Side-chain edits at the interface of a nanobody with an Lrp/AsnC family regulator

The surface covered by the nanobody, on a bacterial Lrp/AsnC family transcriptional regulator, consists mainly of a helical stretch and a neighbouring strand. Every gain, loss or lack of change described here is a computational estimate, as is every structure; nothing has been measured.

Target: MDAVDRHILRLLQADGRRTNVDIAREVGLTPSPCLRRIRSLEERGFISGYSAVLNPVLLRRNLVINVEVELADQRRETMAAFEDAVLALDDVQACYLISGEADYLLTVAVADLDAYHKVFSEKLGELPGVTSIKSLITMKAVKEGRTLPV

Starting nanobody: QVQLVESGGGLAQAGGSLRLSCAASGRTDGINLMAWFRQPPGKEREFVAAGFRKSGKIYYADSVKGRFTISRDNAKNTVYLQMNSLKPEDTAVYYCAARVIDLSINFRMKLYWGQGTQVTVSS

A model of the two together, with the target as the first chain:
């Protein structure tokens, strides 16, 4: 991957709908070789996909809560039951097995604290194997990058 | 500010039965789950059974499924563990646990423990 490929990746990360003609102009290529480079980056897996960036406020998913979870034990069946249950919860955007005192870190997106109250008590509170939950409510999003340095 | 007191432990013969009780007192309105754990001699504490207050779902460890029954009396804030067909490997200190939900700004759940009651099963 050369400097031209890296420049293409930076442009597409900033705006995935940027046309091939515009990208080519920015990186100093004609459209045909630029398209070949983009296709190569996709086939090689440097570009894993394209997706829309959604507005969390308009979709009522603007409140982010990070949730630390402790399980009763670290046995495989306990972890599997918990993970399967979490995968079925649409309000949970991410679930990580982590090092430290907590076993898992979840990310939950809801509209407001009233919505979280319901998710917390009715869904998180019914997860199998859980002994402790600590909610870390986001007060301010200081940096939320989806970009990787290229 | 939840206090848990276990009772009903003791000595049993293999094949016998015991019934454990755990009474919760203090600020019990936040309890969303009551559970039993046990610690066999020289081993780490392990899960036995749990009952969720809201859903009513009940879970058992595989080692006790079919032999132990968890039940509760919500009016008395008491949970029971009926232990039938006891085996020597059931010998342990049995702990009652209550998970208390905090729906304040903290949105926390925390497990509180009783002091434990000894169950000894002889062959």
């Amino acid at each position: 991957m050369d400097a031209v490929d890296r420049h293409i990746l930076r442009l597409l990360q900033a705006d995935g709908r940027r046309t091939n003609v515009d990208i080519a102009r920015e990186v100093g290529l004609t459209p045909s070789p630029c398209l070949r480079r983009i296709r190569s980056l996709e086939e090689r897996g440097f570009i894993s996909g394209y997706s829309a960036v959604l507005n969390p406020v308009l979709l009522r998913r603007n409140l982010v809560i990070n949730v630390e979870v402790e399980l009763a034990d670290q046995r495989r069946e306990t972890m599997a039951a918990f993970e399967d249950a979490v995968l079925a919860l649409d309000d949970v955007q991410a679930c990580y097995l982590i090092s430290g005192e907590a076993d898992y870190l979840l990310t939950v997106a809801v509209a407001d604290l009233d919505a979280y109250h319901k998710v917390f008590s009715e869904k998180l509170g019914e997860l199998p194997g859980v002994t402790s939950i600590k909610s870390l409510i986001t007060m301010k999003a200081v940096k939320e990058g989806r970009t990787l340095p290229v | 500010q939840v206090q848990l007191v276990e009772s009903g432990g003791g000595l049993a013969q293999a094949g016998g039965s015991l019934r454990l009780s755990c009474a919760a007192s203090g600020r019990t309105d936040g309890i969303n789950l009551m559970a039993w754990f046990r610690q066999p001699p020289g081993k780490e504490r392990e899960f036995v059974a749990a009952g969720f207050r809201k859903s009513g779902k009940i879970y058992y460890a595989d080692s006790v499924k079919g032999r132990f029954t968890i039940s509760r009396d919500n009016a008395k804030n008491t949970v029971y563990l009926q232990m039938n067909s006891l085996k020597p490997e059931d010998t342990a200190v049995y702990y009652c646990a209550a998970r208390v939900i905090d729906l304040s700004i903290n949105f926390r759940m925390k497990l509180y423990w009783g002091q434990g009651t000894q169950v000894t099963v002889s062959s």

Numbering is sequential along each chain. The binder's CDR3 lies against target Tyr116, His117, Phe120 and Ser121 in the helical stretch and Thr131 to Ile137 in the strand, while CDR2 faces target Glu122 and Glu126. All edits are made in the binder, and the starting design is the first lead.

In round 1, the Lys54→Arg, Met109→Ile variant, modelled with the target, is seemingly a much weaker binder. Lys54 in CDR2 forms a salt bridge with target Glu122, and Met109 in CDR3 rests against target Phe120, Gly125 and Ile133. The variant has no reliable modelled position, so there are no new contacts to explain the loss. The current lead stands.

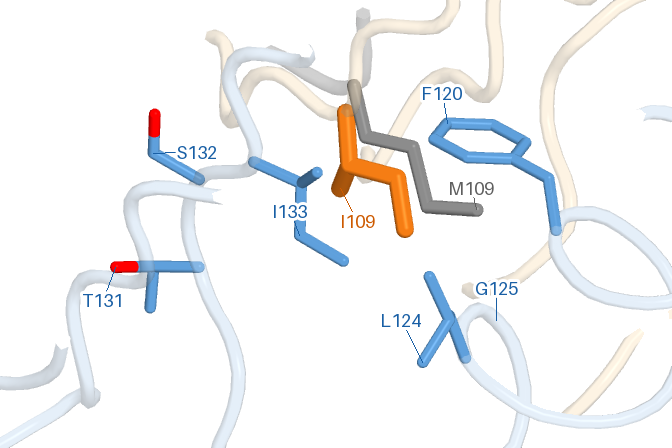
Met109→Ile near target Phe120, Gly125 and Ile133, with the old side chain gray, the new one orange and target residues blue. Here and below, any dashes link polar atoms that lie close in one sampled model; the text follows the consensus of the predictions, so the two can differ.

In round 2, Arg99→Thr with Ile101→Met, both in CDR3, is predicted to improve binding. Thr99 keeps contact with target Thr131 but gives up arginine's hydrogen bonds to the backbone of target Gly125 and Val130. Met101, like isoleucine, lies against target Phe120 and Ser121. Binder Met109 shifts from target Phe120 and Gly125 toward Val130 and Thr131, suggesting that the loop repacks once the long, charged arginine is gone. Both edits are carried forward.

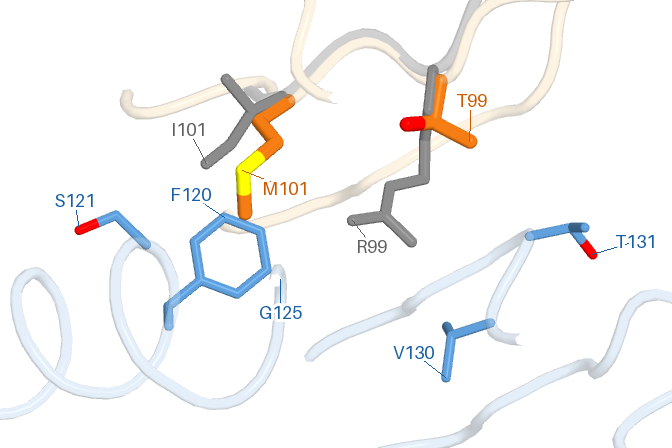
Arg99→Thr and Ile101→Met beside target Phe120, Ser121, Gly125, Val130 and Thr131.

Round 3 introduces Phe107→His and Leu111→Tyr, with binding expected to be far looser than that of the current lead. In CDR3, Phe107 nestles among target Tyr116, His117, Phe120 and Ile137, and Leu111 touches target Thr131. The variant cannot be placed with confidence. Polar histidine may suit that largely hydrophobic pocket poorly, though tyrosine's bulk could also contribute. Neither edit is kept.

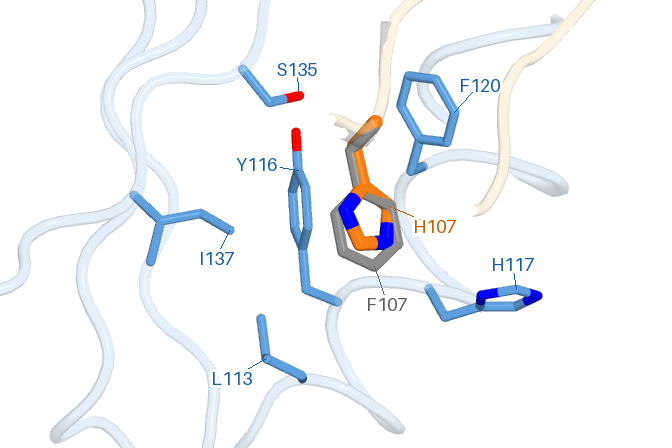
Phe107→His among target Tyr116, His117, Phe120 and Ile137.

In round 4, the Ile105→Glu, Met109→Ile variant is predicted to be a stronger binder. CDR3 position 105 only grazes target Ile137 with either side chain. Ile109 trades methionine's contacts with target Val130 and Thr131 for Phe120 and Ser132, retaining both packing and backbone pairing with target Ile133. Binder Arg108 stops leaning on target Lys134. A branched side chain may bridge helix and strand well, although Ile109 also appeared in round 1, so context seems to matter. This variant becomes the current lead.

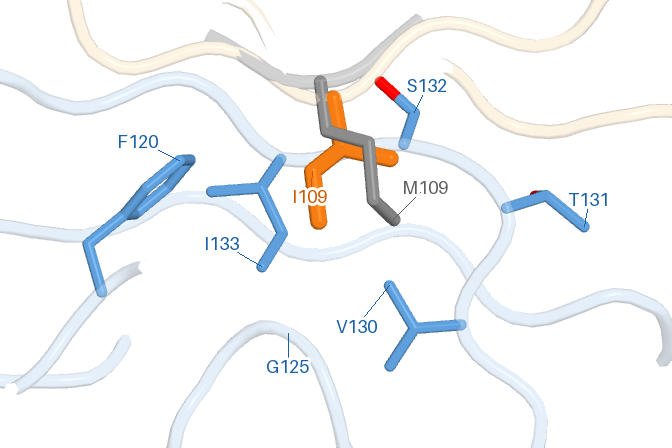
Met109→Ile between target Phe120 and strand residues Thr131 to Ile133.

In round 5, Phe107→Met with Ile109→Val is expected to impair binding severely. Met107 still meets target Tyr116, His117 and Phe120 but no longer reaches Ile137. Val109 keeps isoleucine's partners with one carbon fewer. Both edits remove hydrophobic bulk and plausibly leave the interface underfilled, so the current lead is unchanged.

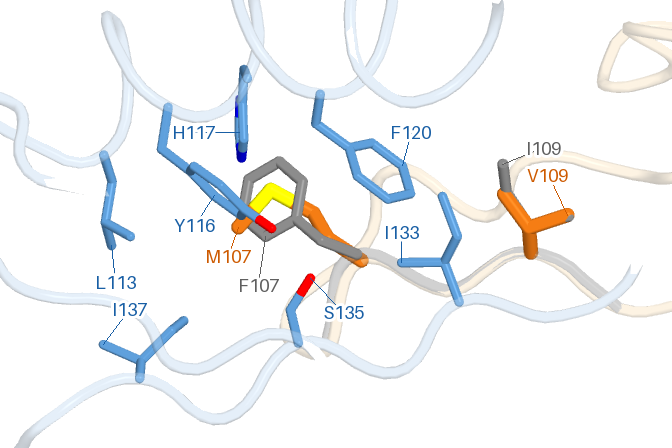
Phe107→Met and Ile109→Val with target Tyr116, His117, Phe120, Ile133 and Ile137.

Round 6 brings Arg108→Thr and Leu111→Pro, predicted to give tighter binding than the current lead. Arg108 in CDR3 holds a positive charge close to target Lys134, whereas neutral Thr108 merely brushes target Phe120 and Ile133. Pro111 preserves leucine's contact with target Thr131. Relief of charge repulsion is a likely explanation, and proline may also stiffen the loop. Both edits join the current lead.

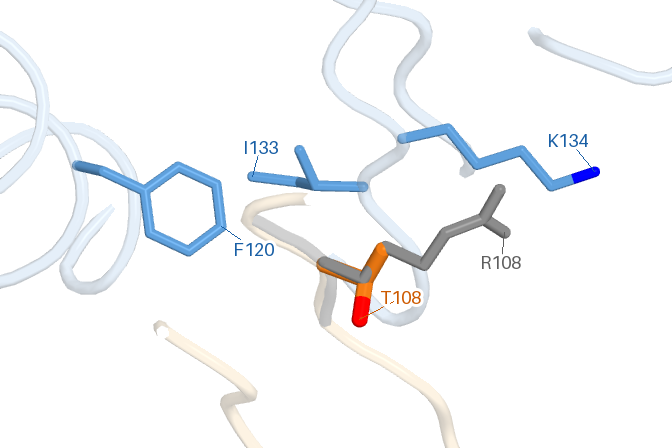
Arg108→Thr near target Phe120, Ile133 and Lys134.

In round 7, the modelled Asn32→Gln, Ser55→Asp variant is seemingly a much weaker binder. Gln32 in CDR1 keeps asparagine's hydrogen bond to the backbone of target Gly125 and adds packing there. In CDR2, Asp55 replaces serine's hydrogen bond to target Glu126 with a nearby like charge, and binder Phe52 loses contact with that glutamate. Repulsion may outweigh the new hydrogen bonds from binder Arg53 to the backbone of target Glu126 and Leu127. The pair is dropped.

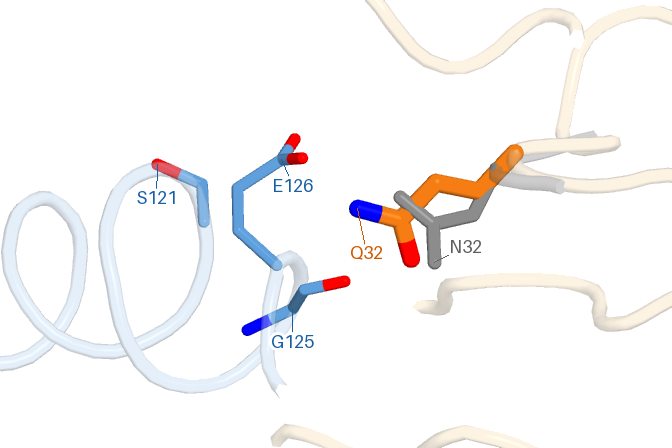
Asn32→Gln beside target Ser121, Gly125 and Glu126.

In round 8, Ser55→Ala with Phe107→Met is predicted to weaken binding greatly. Ala55 touches target Glu126 but has no hydroxyl to bond with it, and Met107 again falls short of target Ile137. Binder Leu103 also loses target His117. A new salt bridge from binder Lys57 to target Glu126 apparently cannot compensate, and the current lead stands.

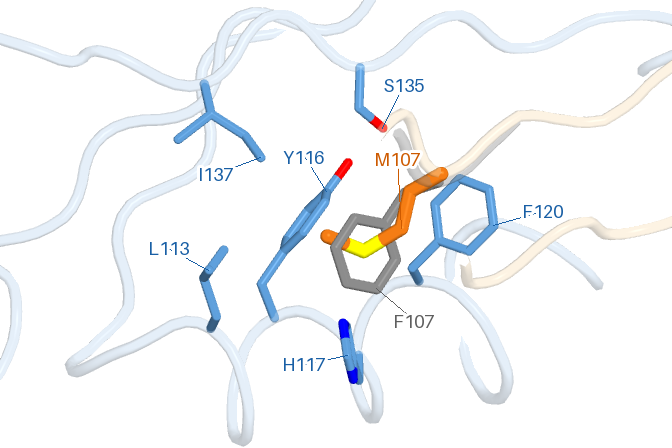
Phe107→Met with target Tyr116, His117, Phe120, Ser135 and Ile137.

Round 9 tests Lys54→Arg and Asn106→Ser, probably indistinguishable in computed affinity from the current lead. Lys54 now only skims target Ser121, Glu122 and Glu126, whereas Arg54 packs and forms a salt bridge with Glu122. CDR3 position 106 stays in marginal contact with target Ser135, and binder Ile109 loses a backbone hydrogen bond to target Ser132. The gain and loss may cancel, and neither edit is adopted.

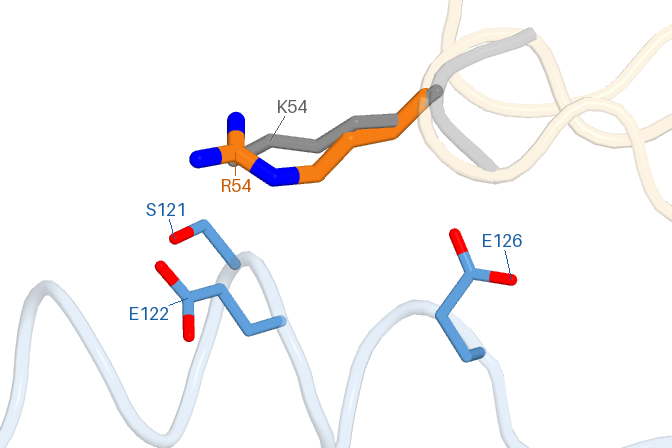
Lys54→Arg facing target Ser121, Glu122 and Glu126.

In round 10, the Ser55→His, Ile109→Leu variant is predicted to be a far weaker binder. His55 keeps the hydrogen bond to target Glu126 and adds packing against it. Leu109 preserves the backbone bonds to the strand and touches target Ile133, but loses packing against Phe120 and Ser132. Leucine branches farther from the backbone than isoleucine and may fit less well, though histidine's size could matter too. The current lead is retained.

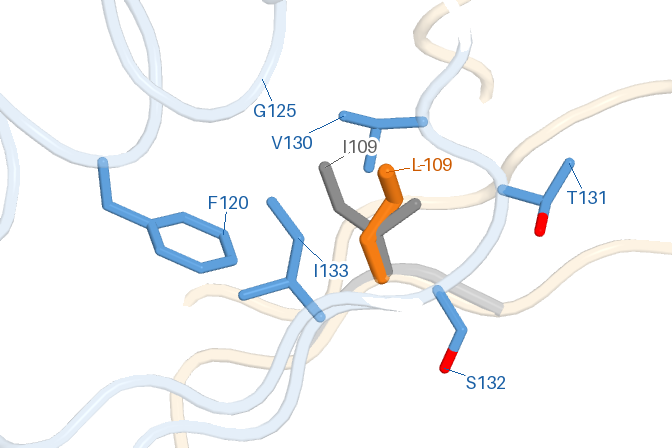
Ile109→Leu near target Phe120, Ser132 and Ile133.

In round 11, Leu103→Phe with Lys110→Thr, both in CDR3, is expected to make little or no difference to binding. Phe103 covers the same target residues as leucine, namely His117, Phe120 and Ser121, and position 110 remains at the fringe of target Thr131. Binder Met101 gains contact with target Gly125. The helix face appears to accept a ring without rewarding it, and the edits are not carried forward.

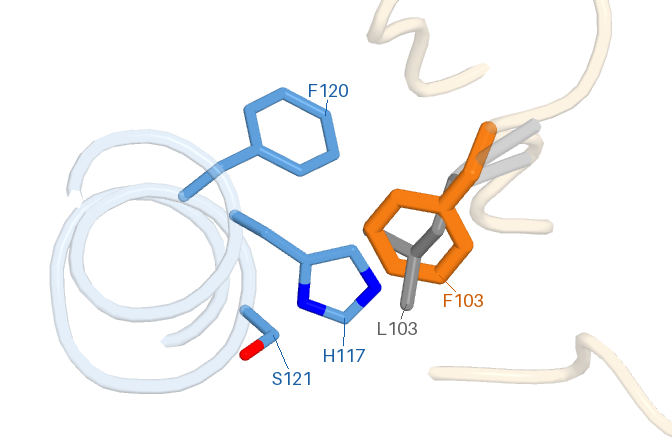
Leu103→Phe against target His117, Phe120 and Ser121.

Round 12 introduces Phe52→Trp and Pro111→Leu, with predicted binding much looser than that of the current lead. Trp52 in CDR2 keeps contact with target Glu126 and extends to Pro128, while Leu111 touches target Thr131 as proline does. Framework Phe37 of the binder loses target Ala72. The larger ring may displace the binder, or the loop may miss proline's rigidity. Both edits are discarded.

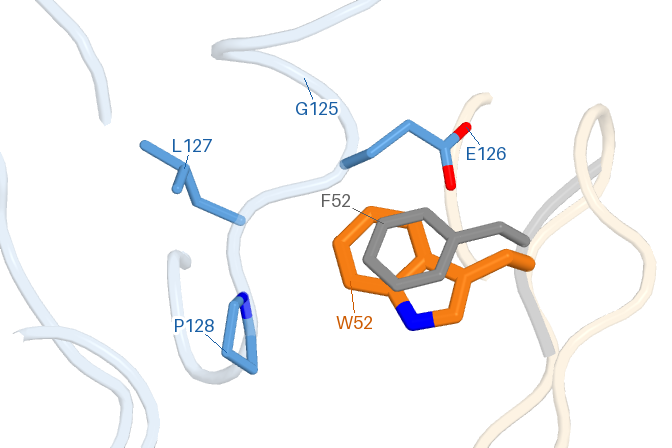
Phe52→Trp beside target Gly125, Glu126, Leu127 and Pro128.

In round 13, the modelled Ser55→Tyr, Phe107→Ile variant is seemingly a much weaker binder. No trustworthy arrangement of the complex emerges. Tyrosine might crowd the site where serine bonds to target Glu126, and isoleucine lacks the flat ring that spans target Tyr116 to Ile137. The current lead stands.

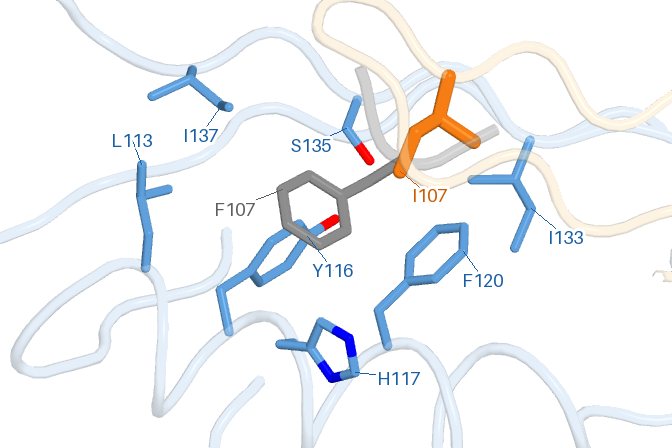
Phe107→Ile, overlaid on the earlier design's pose, among target Tyr116, His117, Phe120 and Ile137.

In round 14, Met101→Ser with Lys110→Leu is predicted to impair binding sharply. The variant's placement is too uncertain to give contacts. Met101 covers target Phe120 and Ser121 while Lys110 hardly meets target Thr131, so lost hydrophobic cover from the small, polar serine is the likelier cause. Neither edit is kept.

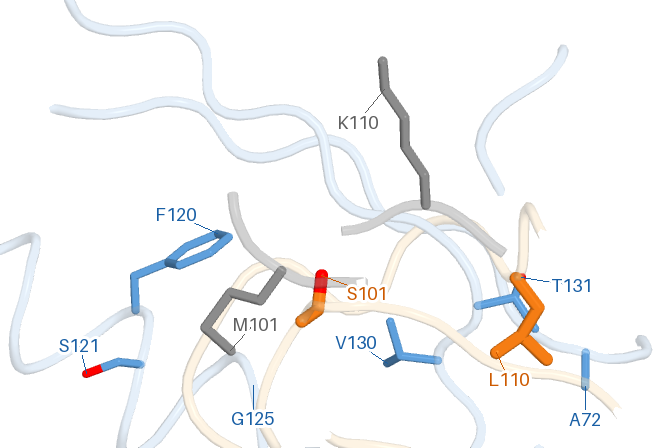
Met101→Ser and Lys110→Leu, overlaid on the earlier design's pose, near target Phe120, Ser121 and Thr131.

Round 15 brings Phe52→Ile and Leu103→Met, expected to give looser binding than the current lead. Ile52 still rests on target Glu126, and Met103 on target His117, Phe120 and Ser121. These unchanged contacts do not explain the decline, and the pair is dropped.

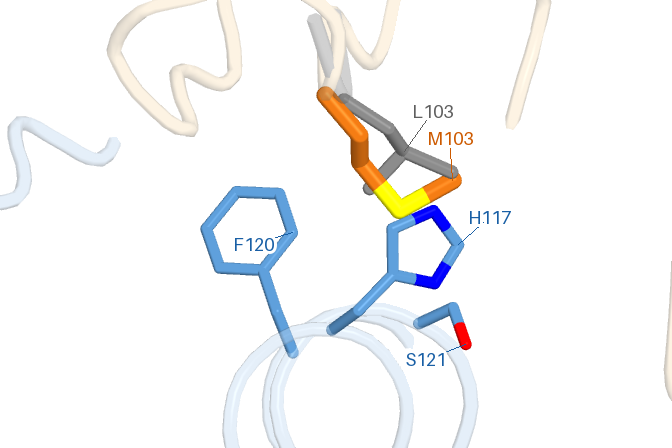
Leu103→Met against target His117, Phe120 and Ser121.

In round 16, the Thr99→Ser, Lys110→Asp variant is predicted to be a far weaker binder. It lacks a dependable modelled position. Serine removes a methyl group from a residue that lies against target Thr131, and aspartate reverses a charge at the edge of the same site. Either could unsettle CDR3, and the current lead stands.

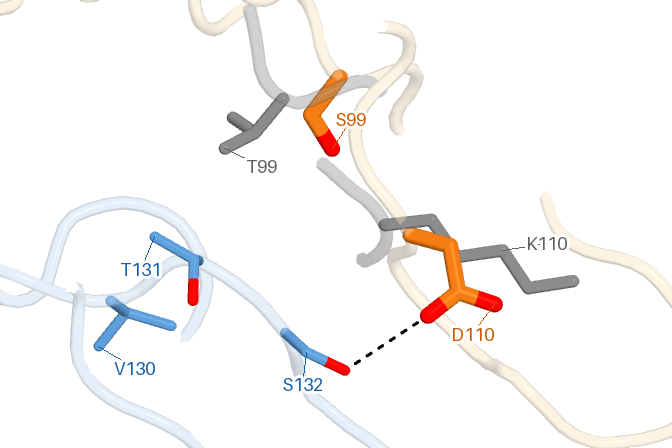
Thr99→Ser and Lys110→Asp beside target Val130, Thr131 and Ser132.

The best design overall is the round 6 variant, which carries Arg99→Thr, Ile101→Met, Ile105→Glu, Arg108→Thr, Met109→Ile and Leu111→Pro, all in CDR3. It is predicted to bind far better than the starting nanobody, with a confidently modelled interface.

Final nanobody: QVQLVESGGGLAQAGGSLRLSCAASGRTDGINLMAWFRQPPGKEREFVAAGFRKSGKIYYADSVKGRFTISRDNAKNTVYLQMNSLKPEDTAVYYCAATVMDLSENFTIKPYWGQGTQVTVSS

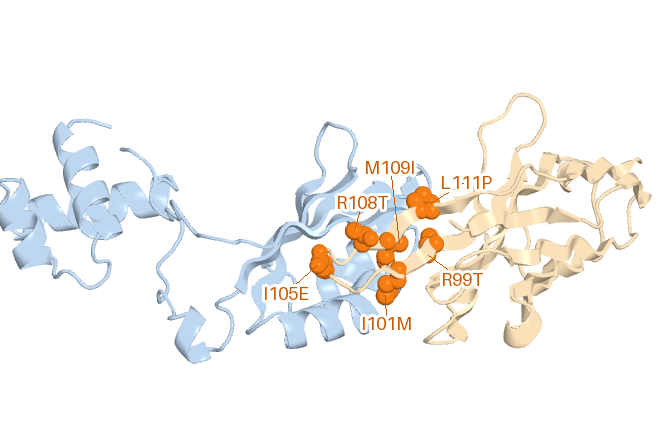
The final complex, with the target pale blue, the binder pale orange and side chains that differ from the start as orange spheres.

Because edits come in pairs, preferences at single positions are inferences. The predictions favor a hydrophobic CDR3 gathered around target Phe120: phenylalanine at binder position 107 reaching to target Ile137, isoleucine at 109, methionine at 101, and leucine or phenylalanine at 103. The backbones of binder residues 107 and 109 pair with target Ser135 and Ile133. The predictions also favor compact, uncharged side chains along the strand, with binder Thr99 and Pro111 against target Thr131 and binder Thr108 in place of arginine near target Lys134. Around target Gly125 and Glu126, the favored binder residues are Asn32, Phe52 and the small hydrogen-bond donor Ser55.

The predictions argue against replacing binder Phe107, putting valine or leucine at 109, shrinking 101 to serine, or placing like charges beside target Glu126 or Lys134. Added contacts at the rim, such as a salt bridge to target Glu122, come with no predicted gain in the variants tried.